Refining a minibinder against a Nitrospira peptidoglycan-associated protein

The starting design is an 81-residue minibinder with two helices, modelled against a peptidoglycan-associated protein from an unclassified Nitrospira. The target sequence may represent one domain of that protein.

Target: MAEPKMEIAKLEPSDFVPEEPEPSPPAPEPVPDRAADSGLADVFFDFDEYAIRPDARPILEKDAELLKKTYKDSGVLIEGHCDERGTVEYNLELGKRRAQAVKDYLVDLGIEESRIRIVSYGKERPFCTESEPSCWKQNRRGHFVRQ

Starting design: SLLKELKKQYNINKKILKKLHVIAKALKKEADEAEEDEEKAGKLEKIAEAIWYIYMKLDDENDLLEFEIKQEKEREKKEKQ

Folding the sequences together gives this model.
């Protein structure tokens, strides 16, 4: 397993650990996937990074323009997603940081903070399930859902 | 030209990525075939993971190069107008 560059010392999803006999902790409640015809484009992240890539900046500028004009009365949910590499707990935190970075960028572009919610799915809601680099890239994203 | 240099580096990296992919897959296969020898399998998997780490960093660099190539094509097009 590759060592993360941006490892946050001690990921703390909770000091409480679910009961050992269960194979996995409870998944976060699914968020409705309602982004039809929104035109809000997802942004992608480098491996083990949560920084906004240079190529994501013009994408987010377009997303912000849509939120200011076309969708001025809508809220938006930003989902943070990760590839399968690393622990569930590590990727929940990484996804949170990715979603937060996107939110912060949109706020800097003039979107009201109260219009933006974030959630992290870590590696628990993959867009692509193959164990190949091209598939891992597809999972490293900030995904927009209009609300 | 800058564009020619960017494309050259991109193509060099693509060749390296292909080799790293082949190596990582071969190491994983060898690790799977050595299941009875857990120490050998574990060492091979650690090496494969190191190769995947390098692969992903280089692949991210090529994503950036691809973006820069696009930007430089647009810049050269505007200079010729």
């Amino acid at each position: 397993m590759a060592e993360p560059k941006m490892e946050i010392a001690k990921l703390e999803p909770s000091d409480f650990v679910p009961e050992e006999p269960e194979p996995s902790p409870p998944a976060p409640e699914p968020v409705p996937d309602r982004a039809a015809d929104s035109g809000l484009a997802d942004v992608f992240f480098d491996f083990d990074e949560y920084a906004i890539r240079p190529d994501a900046r013009p994408i987010l500028e377009k997303d912000a323009e849509l939120l200011k004009k076309t969708y001025k009365d809508s809220g938006v949910l930003i989902e943070g997603h990760c590839d399968e590499r690393g622990t569930v707990e590590y990727n929940l935190e990484l996804g949170k940081r990715r979603a937060q970075a996107v939110k912060d960028y949109l706020v800097d572009l003039g979107i009201e903070e109260s219009r933006i919610r974030i959630v992290s799915y870590g590696k628990e809601r993959p867009f692509c399930t193959e164990s190949e680099p091209s598939c891992w890239k597809q999972n490293r994203r900030g995904h927009f859902v209009r609300q | 030209s800058l564009l020619k240099e960017l494309k050259k580096q991109y193509n060099i990296n693509k060749k390296i990525l292909k080799k790293l992919h082949v190596i990582a897959k071969a190491l994983k296969k060898e690790a799977d075939e050595a299941e009875e020898d857990e120490e050998k399998a574990g060492k091979l998997e650690k090496i494969a993971e190191a190769i995947w780490y390098i692969y992903m960093k280089l692949d991210d660099e090529n994503d950036l190069l691809e973006f820069e190539i696009k930007q430089e094509k647009e810049r050269e097009k505007k200079e010729k107008q």

The binder's second helix supplies most of the interface. Its W52, Y53, Y55 and M56 cover a patch formed by target F47, R85, P133 and W136, while its L64 and F67 rest around target P54. Its acidic E49, D59, D60 and D63 meet the target's arginines and a lysine. From the first helix, H21 and K25 reach target E132.

Nothing here is measured: the structures are computed, and every effect on binding is a judgment drawn from a model's assessment of the interface. Each candidate is built on, and compared with, the best design so far, called the template.

The first candidate carries H21Y. In the first helix, H21 hydrogen-bonds to target E132 and lies against P133. The change is predicted to improve binding, and this candidate becomes the template. The binder settles a little differently, with Y21 keeping both contacts, leaning on E132 and adding a hydrogen bond to target S24. Tyrosine's longer reach and broader ring probably let it do more at this site.

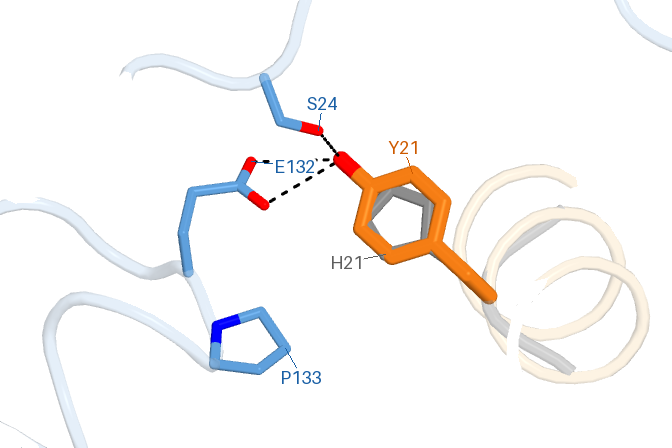
H21Y with the old binder laid onto the new pose, showing the old side chain in gray, the new one in orange and target S24, E132 and P133 in blue. Dashes in these pictures mark polar contacts in a single prediction; the text follows the consensus of the predictions, so the two can differ.

L44V shortens a second-helix residue that has no steady contact with the target. Predicted affinity is about the same, so the template stays. The binder's placement moves, but V44 also finds no lasting partner, which may explain the indifference.

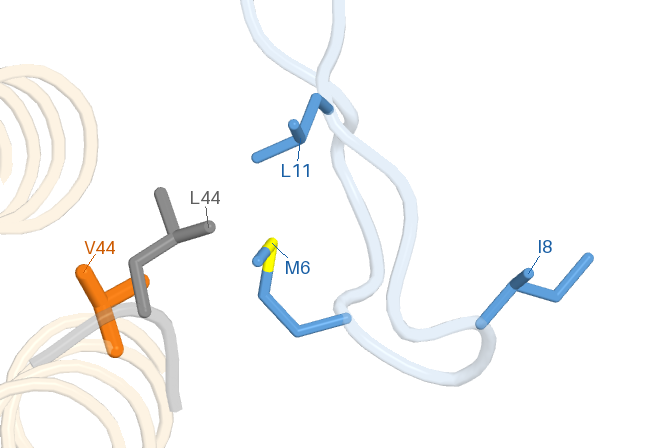
L44V with target M6, I8 and L11.

Next come Y21N, L27M and K40M together. Y21 engages target S24, E132 and P133, L27 touches target F16, and K40 has no regular partner. The calculation strongly disfavors the candidate and cannot place it reliably. Losing the tyrosine ring is a plausible cause, though the other changes may contribute.

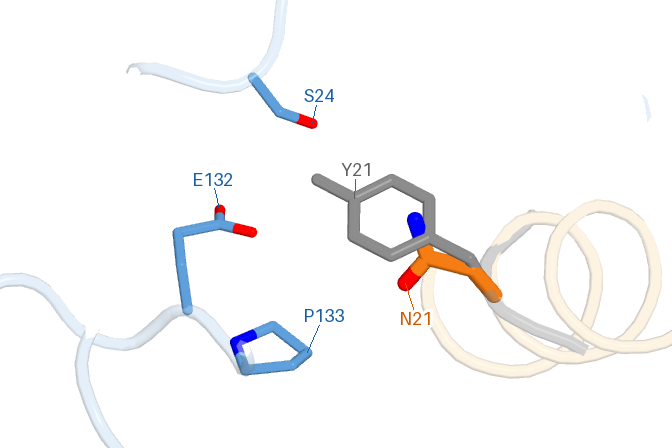
Y21N laid onto the template's pose, with target S24, E132 and P133.

Another candidate combines K43E, L44A and D59S in the second helix. Of the original residues, only D59 holds the target steadily, through a salt bridge to K137. Predicted affinity is far lower, and no dependable arrangement emerges. Serine cannot supply the charge that pairs with K137, but that loss is not tested separately.

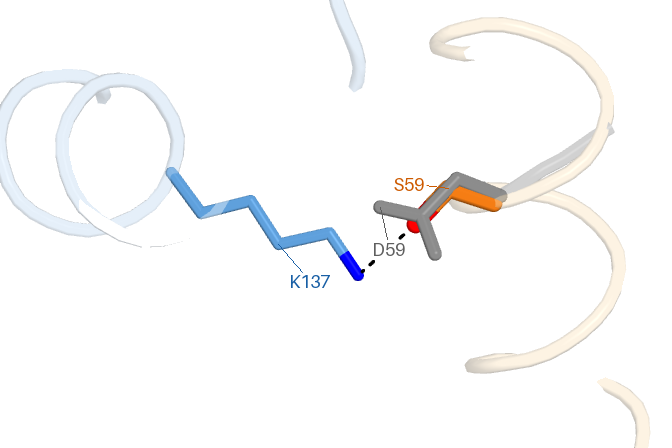
D59S with target K137.

M56V alters a residue nestled among target F47, R85 and W136. This single change is predicted to impair binding severely, leaving the complex uncertain. Valine branches close to the backbone and suits helices less well, so it may fit this spot poorly while offering nothing to the arginine's charge.

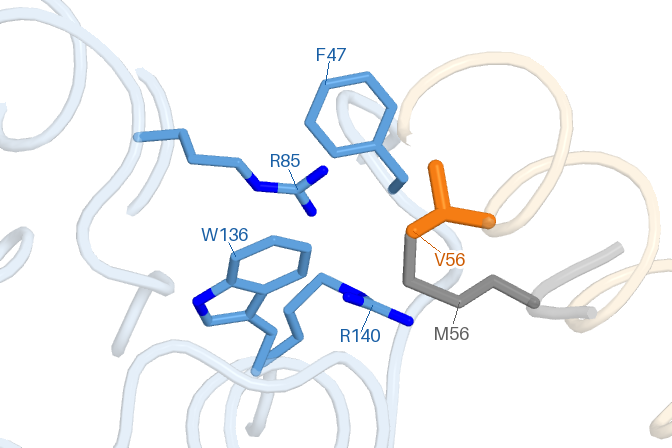
M56V with target F47, R85, W136 and R140.

V22P, D63G and L64K arrive as a group. V22 has no stable contact, D63 pairs with target K137 while sitting near the similarly charged D46, and L64 rests on target P54. The group is heavily disfavored by the calculation, with no trustworthy docking. Proline and glycine both tend to destabilize helices, and a salt bridge and a nonpolar contact are also at stake, so several explanations fit.

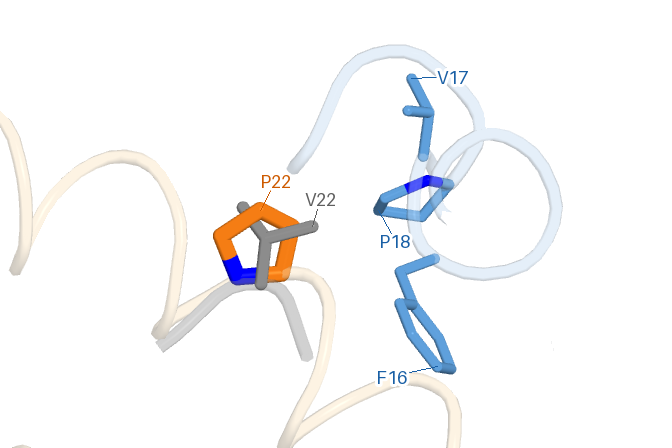
V22P laid onto the template's pose, with target F16, V17 and P18.

A26Y, K29R and Y53L span both helices. A26 has no consistent partner, K29 only grazes target E19, and Y53 lies against target F47. Predicted affinity drops sharply, and the binder's position becomes unclear. Leucine may meet F47 less well, or the bulky tyrosine at 26 may crowd its surroundings.

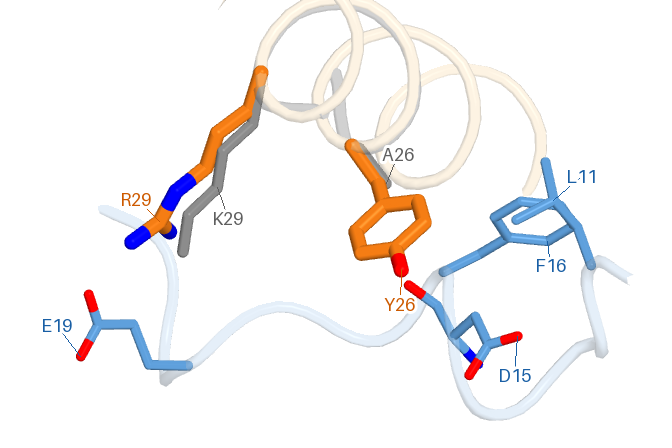
A26Y and K29R laid onto the template's pose, with target L11, D15, F16 and E19.

K57Y replaces a second-helix lysine that forms a salt bridge with the target's E49. The calculation disfavors it by a wide margin and yields no reliable complex. Tyrosine removes the positive charge and sets a rigid ring beside an acidic part of the target, and either could be costly.

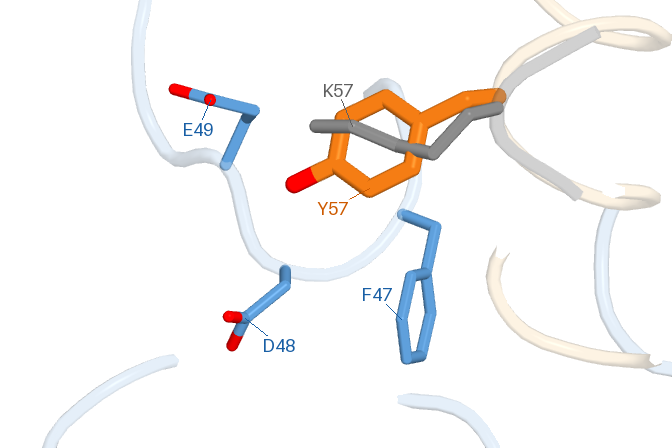
K57Y with target F47, D48 and E49.

The next candidate joins A26K, Y53N and Y55L. A26 is free of steady contacts, whereas Y53 meets target F47 and Y55 meets target P133. Binding is predicted to be much weaker, without a convincing fit. Aromatic rings sit well against phenylalanine and proline, so removing both may thin the nonpolar contact too far, although the added lysine cannot be ruled out.

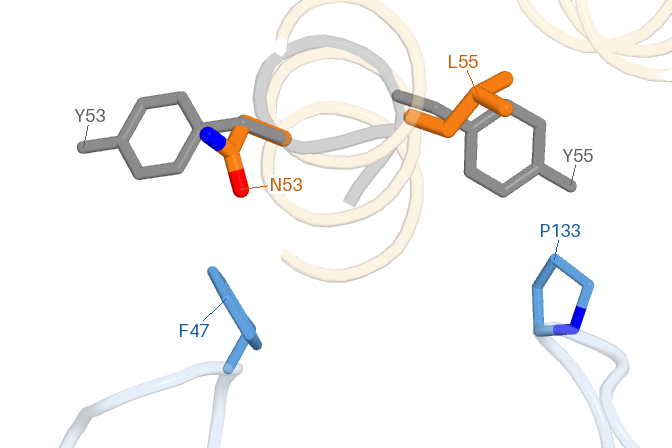
Y53N and Y55L laid onto the template's pose, with target F47 and P133.

I23V trims a first-helix side chain that touches target F16. Predicted affinity is essentially unchanged, and the template is kept. The binder repositions and V23 makes no steady contact, suggesting that this touch on F16 contributes little.

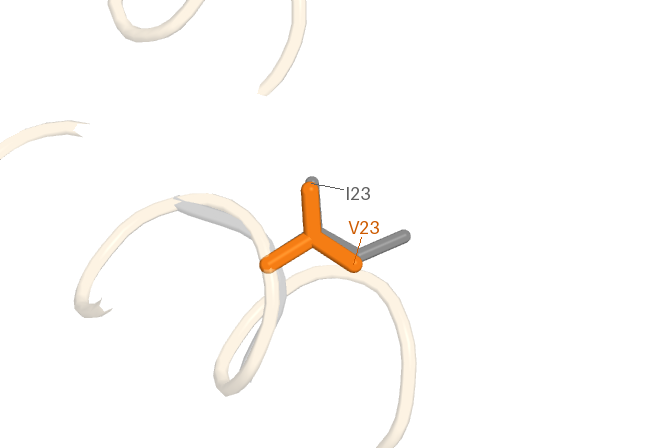
I23V with the old binder laid onto the new pose and no target residue near enough to draw.

D60R reverses a charge in the second helix. D60 forms a salt bridge with target R140, hydrogen-bonds to the backbone of F47 and presses against D46 despite their shared negative charge. The change is predicted to impair binding greatly, and the model finds no secure placement. Arginine might complement D46, but it would face R140 with a positive charge and probably lose the backbone bond.

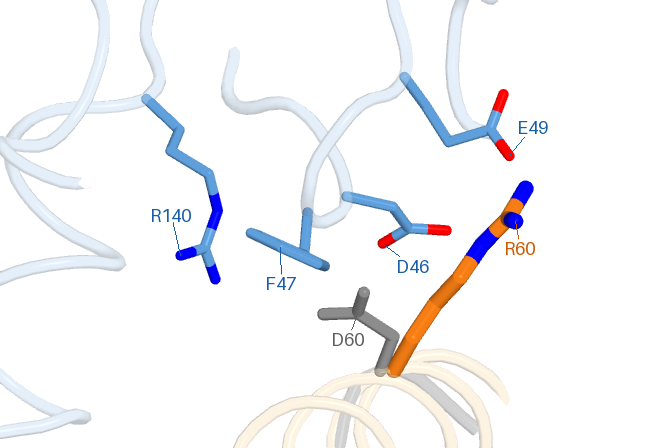
D60R laid onto the template's pose, with target D46, F47, E49 and R140.

V22S, A26R and D63S are tried together. V22 and A26 lack lasting partners, while D63 bridges to target K137. Predicted affinity is much lower, and the docking is unresolved. A lost negative charge at 63 could account for this, but so could the changes in the first helix.

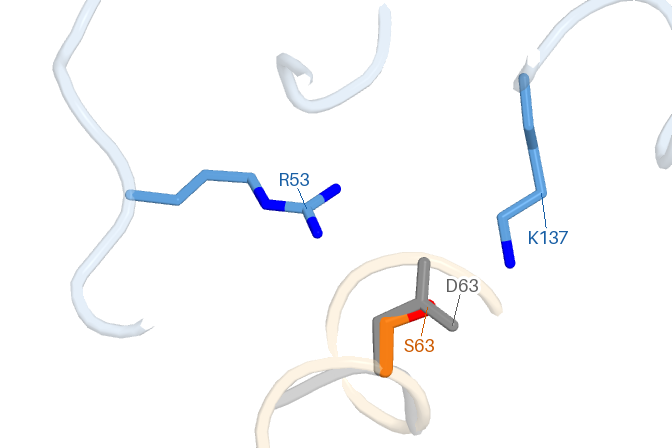
D63S laid onto the template's pose, with target R53 and K137.

R75K exchanges one positive residue for another late in the second helix, where R75 makes no steady contact. The calculation is neutral, and the change is not kept. Although the binder sits somewhat differently, K75 remains clear of the target, so little effect would be expected.

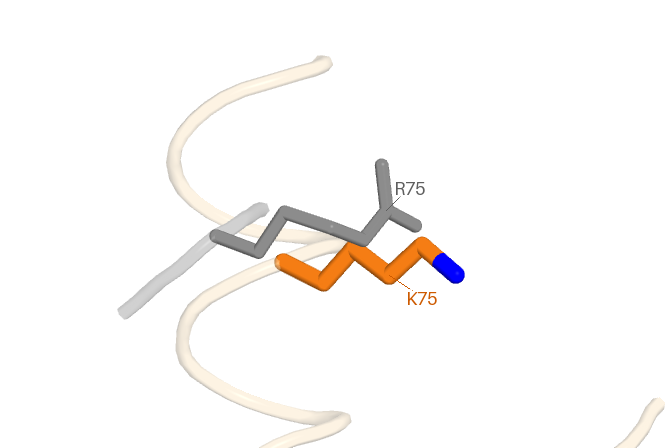
R75K, with no target residue near enough to draw.

L44I, Y55I and D63Y all fall in the second helix. L44 has no regular contact, Y55 leans on target P133, and D63 pairs with target K137. The combination is strongly disfavored by the calculation and has no well-defined position on the target. It gives up both a ring against proline and a charge against lysine, and their costs cannot be separated.

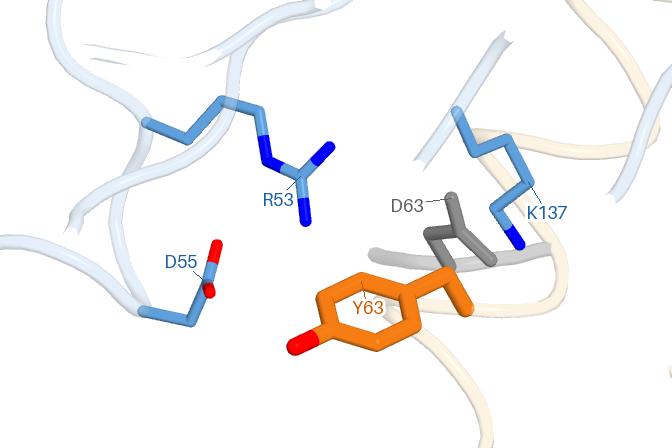
D63Y with target R53, D55 and K137.

Another set is D60F, D63S and F67L. D60 holds target R140 and the F47 backbone, D63 holds K137, and F67 covers target P54 and D55. Predicted affinity falls steeply, with no credible bound arrangement. Removing two carboxylates from a surface rich in positive residues is a likely cause, perhaps compounded by the smaller side chain at 67.

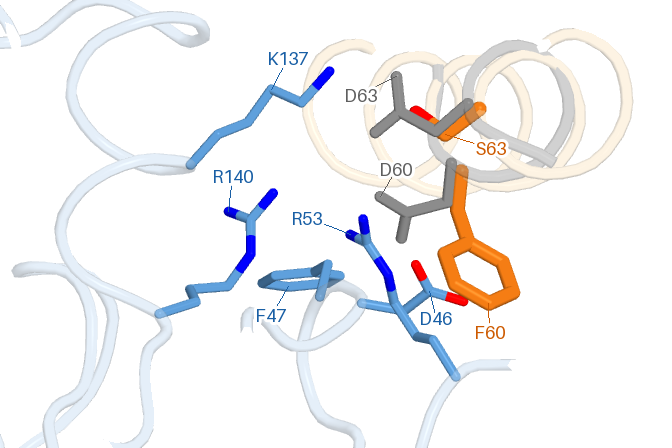
D60F and D63S laid onto the template's pose, with target D46, F47, R53, K137 and R140.

A26S adds a hydroxyl to a first-helix residue with no steady target contact. Predicted binding hardly differs, so the template stands. S26 gains no partner either. A small polar residue appears tolerable here, which leaves open how larger ones would fare alone.

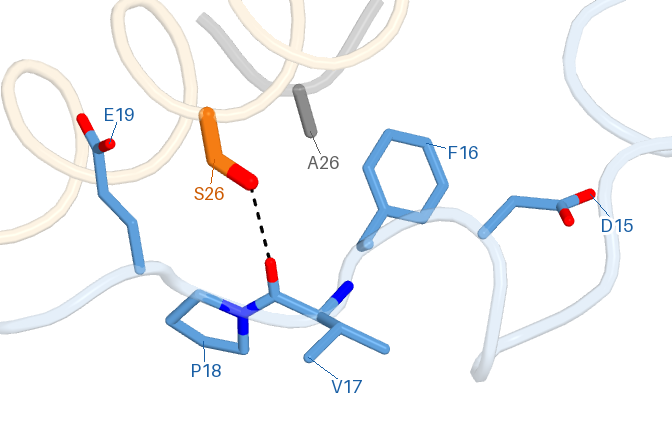
A26S with target D15, F16, V17, P18 and E19.

E49R reverses the charge of the binder's E49, which forms a salt bridge with target R85. It is predicted to impair binding markedly, and the model cannot settle on a complex. An attraction would become a repulsion between arginines, the likeliest explanation.

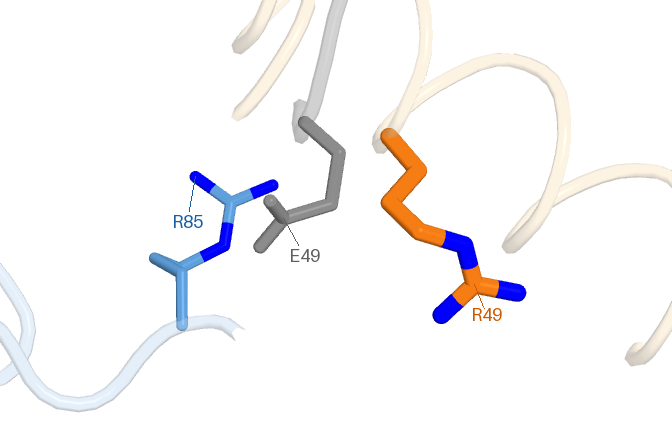
Binder E49R with target R85.

I47K, Y53M and M56D change the second helix together. I47 has no steady partner, Y53 touches target F47, and M56 sits among target F47, R85 and W136. The candidate is favored by the calculation and becomes the template. The binder shifts, with M53 still against F47 and K47 without a steady contact. D56 also touches F47 and now forms a salt bridge with R85, though it no longer meets W136. Elsewhere, binder E49 releases R85, K57 releases the target's E49, and Y21 leaves P133.

D56 seems to take over the pairing with R85, something valine could not do, but no change in this group is isolated. The lost salt bridges also suggest that E49R and K57Y may have suffered as much from what they introduced as from what they removed.

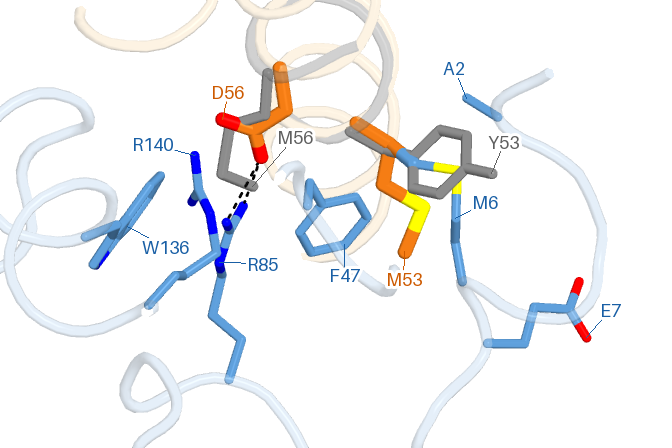
M56D and Y53M with the old binder laid onto the new pose, showing target residues including F47, R85, W136 and R140.

This candidate is the best overall, carrying H21Y, I47K, Y53M and M56D. Its predicted affinity is far higher than that of the starting design, and its interface is modelled with confidence.

Final design: SLLKELKKQYNINKKILKKLYVIAKALKKEADEAEEDEEKAGKLEKKAEAIWMIYDKLDDENDLLEFEIKQEKEREKKEKQ

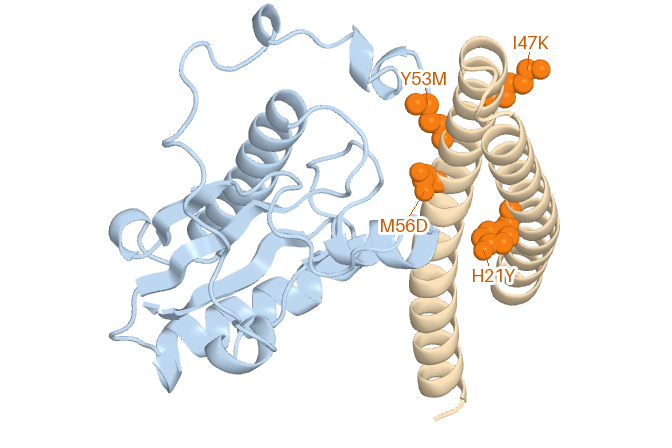
The final complex, with the target in pale blue, the binder in pale orange and the side chains that differ from the start as orange spheres.

The predictions favor a binder that presents acidic side chains to this target's positive residues: D56 to R85, D59 to K137, D60 to R140, and D63 to R53 and K137. D60 also bonds to the backbone of target F47, and both it and D63 stay acidic despite nearby D46. Around these charges, the best design keeps large, mostly nonpolar side chains, with W52 on target P133 and W136, Y55 on P133, M53 on F47, and L64 and F67 on P54. Many of these positions are tested only in groups or not at all, so their individual worth is uncertain. On the first helix, tyrosine is preferred over histidine at 21, joining K25 at target E132.

The calculations argue against arginine at binder positions 49 and 60, valine at 56 and tyrosine at 57, and against combinations that strip acids or rings from the binding face. Conservative changes at 23, 26, 44 and 75 appear tolerated but bring no predicted gain.